Client: The target is a ComN-like post-transcriptional regulator from Bacillaceae, possibly just one domain: MTAHPYERWHSTLYPFLVSKMEELQLLGYPEATTAEVWSYLLHKKWKKPKEDVFLHQLVQDVMSVSVSGYMTFLTVEAYKAPAFDLKGLT

The starting binder is a nanobody: QVQLQESGGGLVQPGGSLRLSCAASGSISSFYFVGWYRQPPGKQREWVATIMSDGTKIYADSVKGRFAISRDNAKNTVYLQMNDLKPEDTAVYYCNALSSSGQSWGQGTQVTVSS

The two are predicted to dock like this:
């Protein structure tokens, strides 16, 4: 598997990933991590990345991550991996 | 230690307008971003709009074309102009900011859209 085309944006997006993680923690998910928010974006929201993308479009996608979408993603990942441990994601 | 205080909420009829203000205790020109979230009755807090340090403005799809975020660096204040308000816009609106000292939230201002 090659690297996702948006991996180059990680450092630029990181403050927004932190903000989203803290939002999820506030909403009752204290084990939320930037790594899992990032994984959700790469594997679900950005499955079909565009060739021409601007920062504001990606920030909008980060800010738009919903609790329900995030929790659904984590639940599916837990069923796929026998050793998957949500506490280890923080 | 940035403190944020929202104001400007109230009762408005559908189709009406309100302007929310968020006053910051520190210089907003140094923030990574400032923005707005809202919490509708019985629902979880959701993102509404953000203004980034370079002045770029982004919006949730549900408010695009109706809401406009802006800032006045001299007053350390961020605004949310809300037009064509709908009952589903009813919520407590929270100001939010990220600076070098971390993320801050205001205490919220109630917006009610009802006939």
């Amino acid at each position: 598997m090659t690297a996702h085309p948006y991996e180059r944006w990680h450092s630029t997006l990181y403050p927004f990933l932190v903000s989203k993680m803290e939002e999820l923690q506030l909403l009752g998910y204290p084990e939320a991590t930037t790594a899992e928010v990032w994984s959700y974006l790469l594997h679900k929201k950005w499955k079909k990345p565009k060739e021409d993308v601007f920062l504001h479009q990606l920030v909008q996608d980060v800010m738009s991550v919903s609790v329900s979408g995030y929790m659904t993603f984590l639940t599916v990942e837990a069923y796929k991996a026998p050793a998957f441990d949500l506490k280890g994601l923080t | 230690q940035v403190q944020l205080q929202e104001s400007g909420g109230g009762l408005v009829q559908p189709g009406g307008s309100l302007r929310l203000s968020c006053a910051a205790s520190g210089s907003i020109s140094s923030f990574y971003f400032v923005g707005w979230y809202r919490q509708p009755p019985g629902k979880q807090r959701e993102w509404v709009a953000t203004i980034m340090s370079d002045g770029t403005k982004i919006y949730a799809d549900s408010v695009k074309g109706r809401f406009a975020i802006s800032r006045d660096n001299a007053k350390n204040t961020v605004y949310l102009q809300m037009n064509d308000l709908k009952p589903e816009d009813t919520a407590v609106y929270y100001c939010n900011a990220l600076s070098s000292s971390g993320q801050s939230w205001g205490q919220g201002t109630q917006v009610t859209v009802s006939s």

Where does it sit?

Consultant: On a helical surface, with target residues from Pro15 to Leu27 along one side and Leu55 to Val67 along the other. Nanobody numbering here is simply sequential. All structures and outcomes come from prediction, and no binding has been measured. Each mutant is compared with the reference, the best design so far.

Client: What does M52E do?

Consultant: Predicted affinity falls sharply. Binder Met52, in CDR2, rests against target Phe16 and Val59, whereas the mutant cannot be placed reliably. Burying a charge against those greasy side chains is probably too costly.

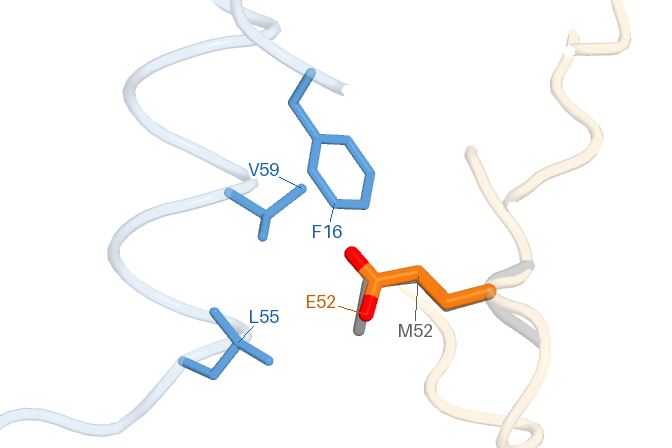
M52E on the reference pose near target Phe16, Leu55 and Val59, with the old side chain gray, the new orange and the target blue. In every panel, a dashed line is a polar contact in that particular model; a bond that most other predictions lack is treated as absent in the text.

Client: And I58V?

Consultant: The modelled interface improves, making this the reference. In CDR2, Ile58 touches target Val59; the shorter Val58 also reaches His56 and Gln60, although binder Thr56 loses its hold on His56. Dropping one carbon may let this segment sit closer.

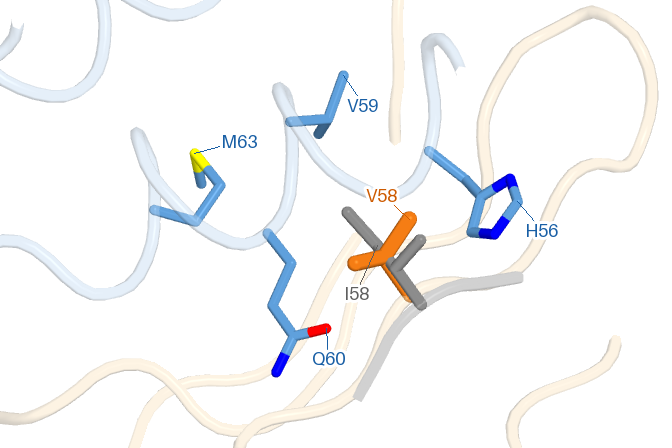
I58V beside target His56, Val59, Gln60 and Met63.

Client: What about F33D+T50D+Y59R+Q103H?

Consultant: Predicted affinity drops steeply, and no dependable pose emerges. In the reference, CDR1 Phe33 covers target Phe16 and Ser19, while CDR3 Gln103 hydrogen-bonds to Ser19 and Glu22. In CDR2, Thr50 grazes target Met63 and the Tyr59 backbone bonds to target Gln60. New acids beside nonpolar residues are plausible culprits, but none is tested alone.

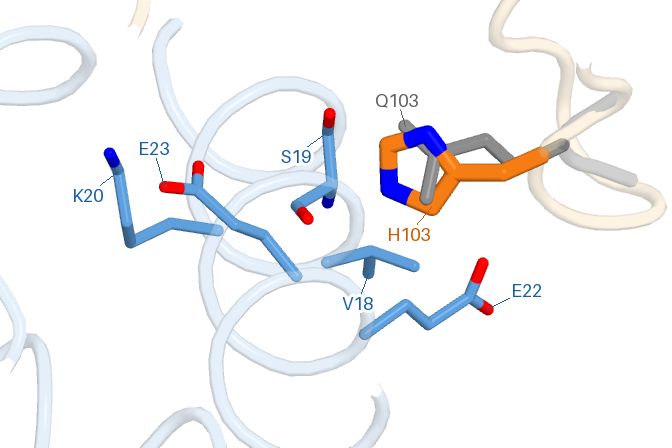
Q103H on the reference pose, near target Ser19, Glu22 and Glu23.

Client: How does F33S+Y59M fare?

Consultant: The modelled interface deteriorates. The binder shifts pose, with Ser33 keeping target Phe16 but losing Ser19, and Met59 lacking the backbone bond to target Gln60. Serine presumably covers too little surface, though either edit could cause the shift.

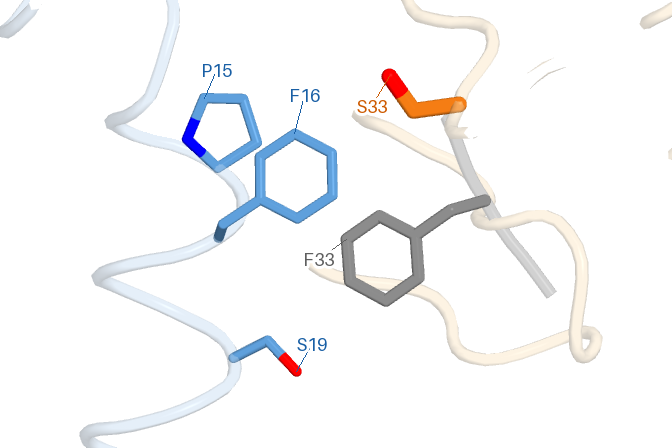
F33S beside target Pro15, Phe16 and Ser19.

Client: And V58N+L98F?

Consultant: Predicted affinity falls a long way. Binder Val58 lies against target His56, Val59 and Gln60, and CDR3 Leu98 against Pro15; the mutant's placement is uncertain. Asparagine's polarity or phenylalanine's bulk could be responsible.

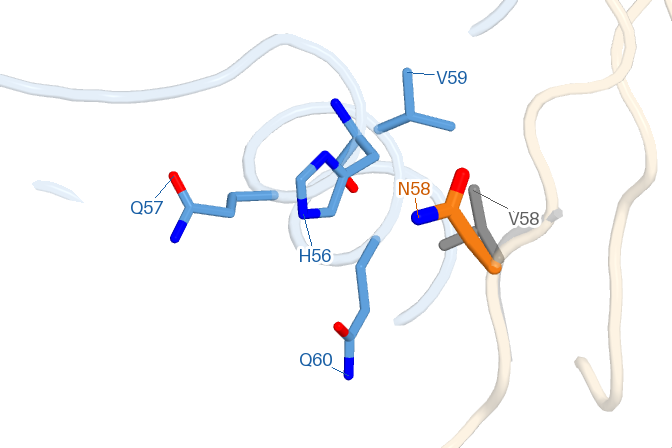
V58N on the reference pose, near target His56, Val59 and Gln60.

Client: What happens with V58E?

Consultant: The modelled interface deteriorates. In an altered pose, Glu58 touches target Phe54 and Leu55, and hydrogen-bonds to His56 and the backbones of Leu55 and His56. Those bonds apparently do not make up for valine's fit against Val59 and Gln60.

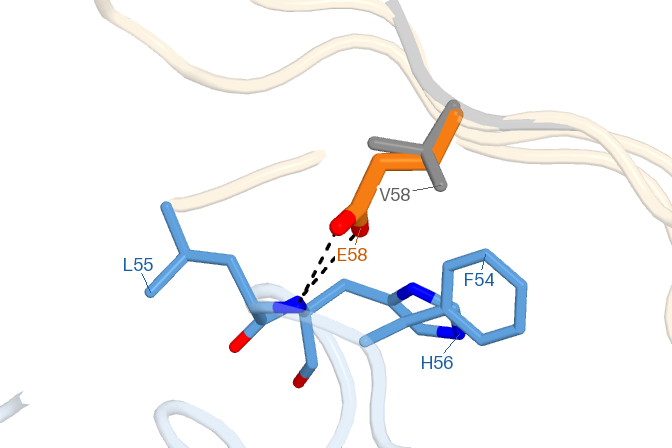
V58E with the old binder laid onto the new pose, near target Phe54, Leu55 and His56.

Client: What of F33V+V58F+Y59D+Q103I?

Consultant: There is a large fall in predicted affinity, with no trustworthy pose. The binder loses its ring over target Phe16, gains bulk beside His56 and adds charge near Gln60. Isoleucine also cannot make Gln103's hydrogen bonds to target Ser19 and Glu22. Any of these might contribute.

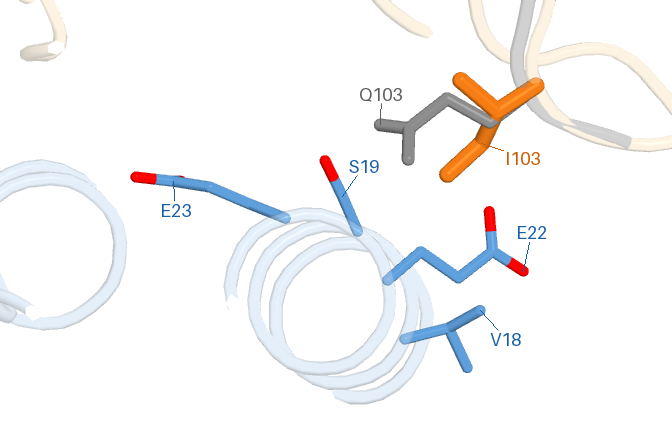
Q103I on the reference pose, near target Ser19, Glu22 and Glu23.

Client: And V34S+M52L?

Consultant: Predicted affinity rises, and both edits join the reference. Binder Leu52 keeps methionine's contacts with target Phe16 and Val59 but gives up one with Leu55. Position 34, in CDR1, has no lasting target contact either way. Leucine preserves the nonpolar character, but the contacts do not explain the gain.

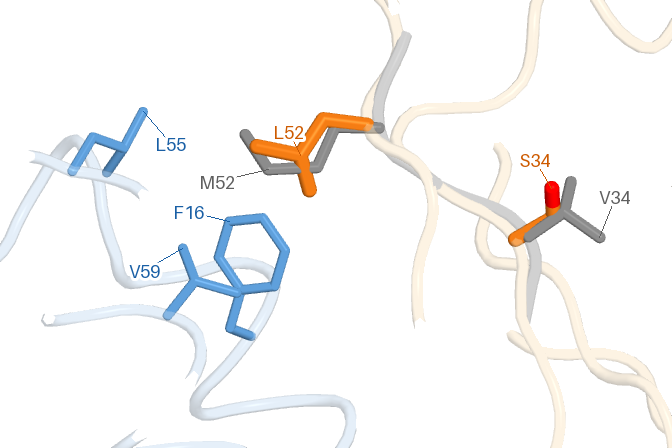
M52L and V34S, with target Phe16, Leu55 and Val59.

Client: What does F33Y+T56S give?

Consultant: The modelled interface deteriorates badly. Tyr33 adds a hydrogen bond to target Ser19 but loses Pro15, which Phe33 touches in this reference. Binder Ser56 and Leu52 now rest on target His56. However, binder Gln44 leaves target Val67, Val58 leaves Val59, and Asp61 loses its hydrogen bond to Gln60. These small edits may together tilt the binder.

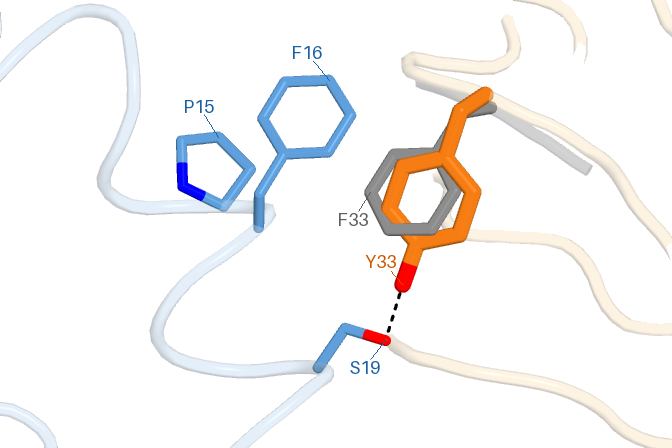
F33Y beside target Pro15, Phe16 and Ser19.

Client: How about F33K+T50V+L98R+Q103F?

Consultant: Predicted affinity plunges, and the binder finds no convincing placement. Positive charges replace the nonpolar side chains facing target Pro15 and Phe16, while Phe103 cannot reproduce glutamine's hydrogen bonds. Both seem unfavorable, and the effect of T50V near target Met63 cannot be separated.

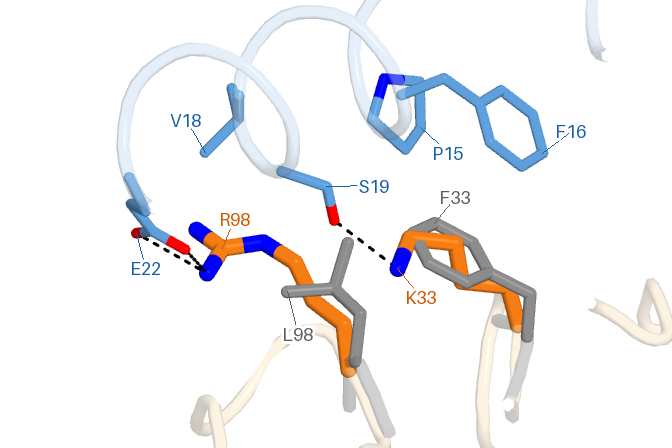
F33K and L98R, with target Pro15, Phe16, Ser19 and Glu22.

Client: And F33I?

Consultant: The modelled interface deteriorates severely. Binder Phe33 spans target Pro15, Phe16 and Ser19, but with isoleucine the pose becomes unreliable. As a lone edit, it suggests that being hydrophobic is not enough here and that the broad, flat ring matters.

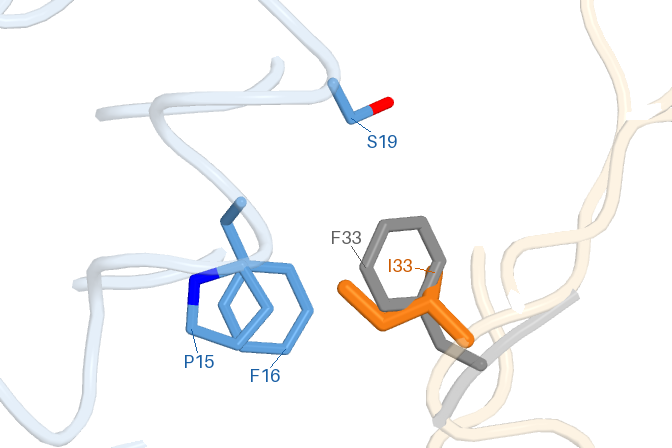
F33I on the reference pose, near target Pro15, Phe16 and Ser19.

Client: What about I28V+Y32I+K57P+L98Y?

Consultant: Predicted affinity rises, so this becomes the reference. In CDR1, Ile32 reaches target Pro15, where Tyr32 has no steady contact. Tyr98 keeps leucine's contact with Pro15 and extends to Val18. Binder Leu52 and Thr56 gain target His56, while Val58 loses Val59. Positions 28 and 57 stay clear of the target. Fuller coverage around Pro15 may explain the gain, though no edit can take sole credit.

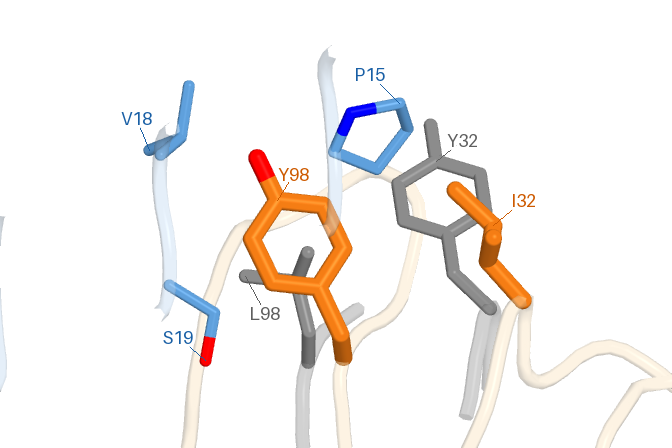
L98Y and Y32I, with target Pro15, Val18 and Ser19.

Client: And F33L+V58A+Y59F+N96D?

Consultant: Predicted affinity falls heavily, leaving the pose in doubt. Leu33 lacks the ring over target Phe16, and Ala58 offers less surface to His56 and Gln60; either could weaken the fit. CDR3 Asn96, which only brushes target Ser19, also becomes charged.

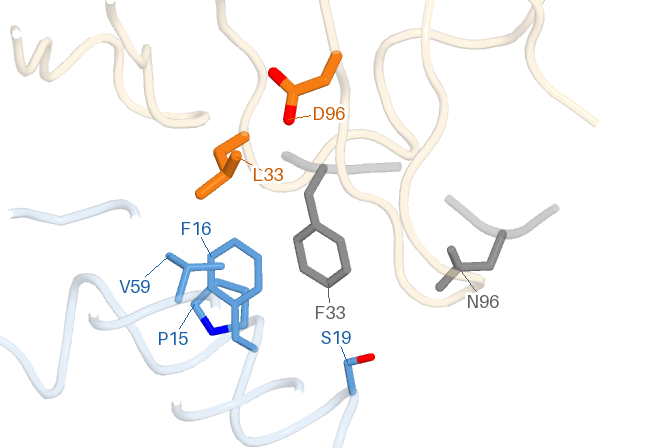
F33L and N96D, with target Pro15, Phe16, Ser19 and Val59.

Client: How does I32V+F33K+V58A+Y59W do?

Consultant: The modelled interface deteriorates greatly, with no credible pose. The binder's side chains facing target Pro15 and His56 shrink, lysine replaces the ring on Phe16, and the residue whose backbone bonds to Gln60 grows. Losing Phe33 is a likely contributor, given F33I.

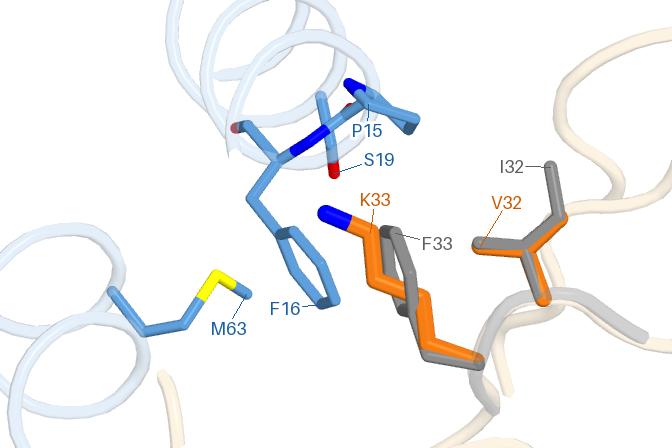
F33K and I32V on the reference pose, near target Pro15, Phe16 and Ser19.

Client: What does S101R do?

Consultant: Predicted affinity drops sharply. Binder Ser101, in CDR3, has no stable contact with the target, yet the mutant cannot be positioned reliably. Contacts offer no explanation, though arginine might disturb the loop carrying Tyr98 and Gln103.

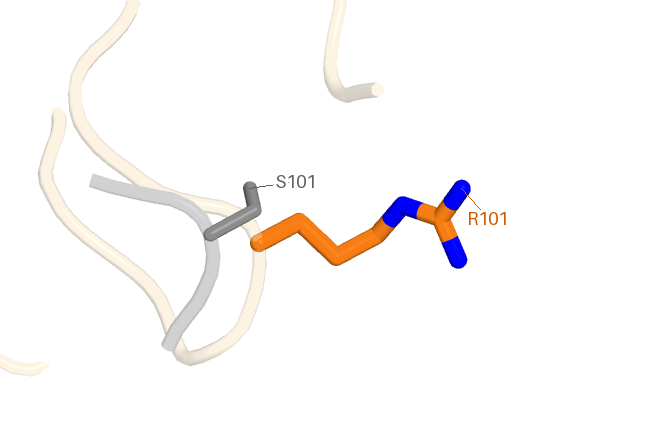
S101R on the reference pose, with no target residue close enough to draw.

Client: And F33S+V58Q+Y59T+Y98L?

Consultant: The modelled interface deteriorates drastically, and the placement is unresolved. The edits remove the binder's rings over target Pro15, Phe16 and Val18, put a longer polar side chain beside His56, and alter the residue bonding to Gln60. Lost nonpolar coverage is a reasonable, unproven explanation.

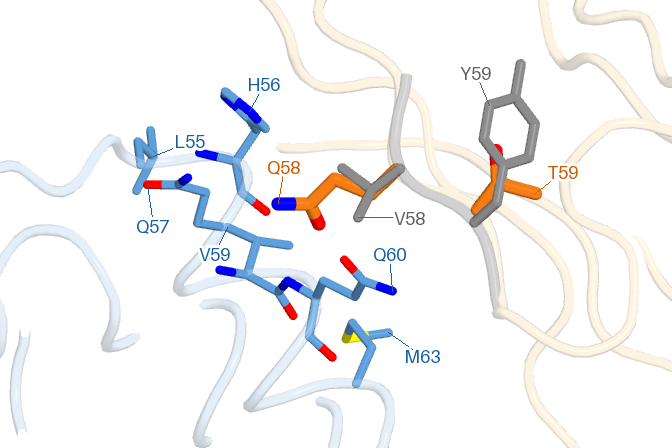
V58Q and Y59T on the reference pose, near target His56, Val59 and Gln60.

Client: Which design comes out best?

Consultant: The one carrying I28V+Y32I+V34S+M52L+K57P+I58V+L98Y. Its predicted affinity is far above the start's, and its interface is modelled with confidence. Its sequence is: QVQLQESGGGLVQPGGSLRLSCAASGSVSSFIFSGWYRQPPGKQREWVATILSDGTPVYADSVKGRFAISRDNAKNTVYLQMNDLKPEDTAVYYCNAYSSSGQSWGQGTQVTVSS

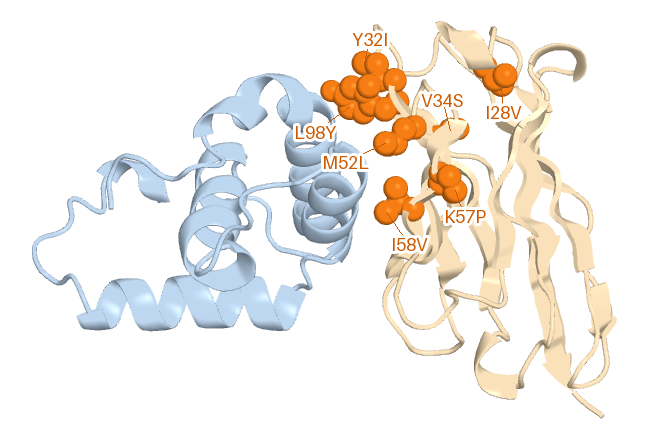
The final complex, with the target pale blue, the binder pale orange and side chains that differ from the start as orange spheres.

Client: So what does this target want from a binder?

Consultant: The predictions favor nonpolar coverage of target Pro15, Phe16 and Val18, supplied by binder Phe33 with Ile32 and Tyr98 alongside. Every mutant replacing Phe33 fares worse, though only F33I tests it alone. They also favor a hydrophobic residue such as leucine at binder position 52, against target Phe16 and Val59, and a compact valine at 58, against His56 and Gln60.

Around these, the best model retains hydrogen bonds from binder Gln103 to target Ser19 and Glu22, and from the Tyr59 backbone and Asp61 to Gln60. In the framework, Tyr37 bonds to target Glu23 and joins Trp47 against Met63, while Gln44 touches Leu27, although edits there are untested.

The predictions argue against glutamate at binder positions 52 and 58, arginine at 101, and trading a close nonpolar fit for extra hydrogen bonds.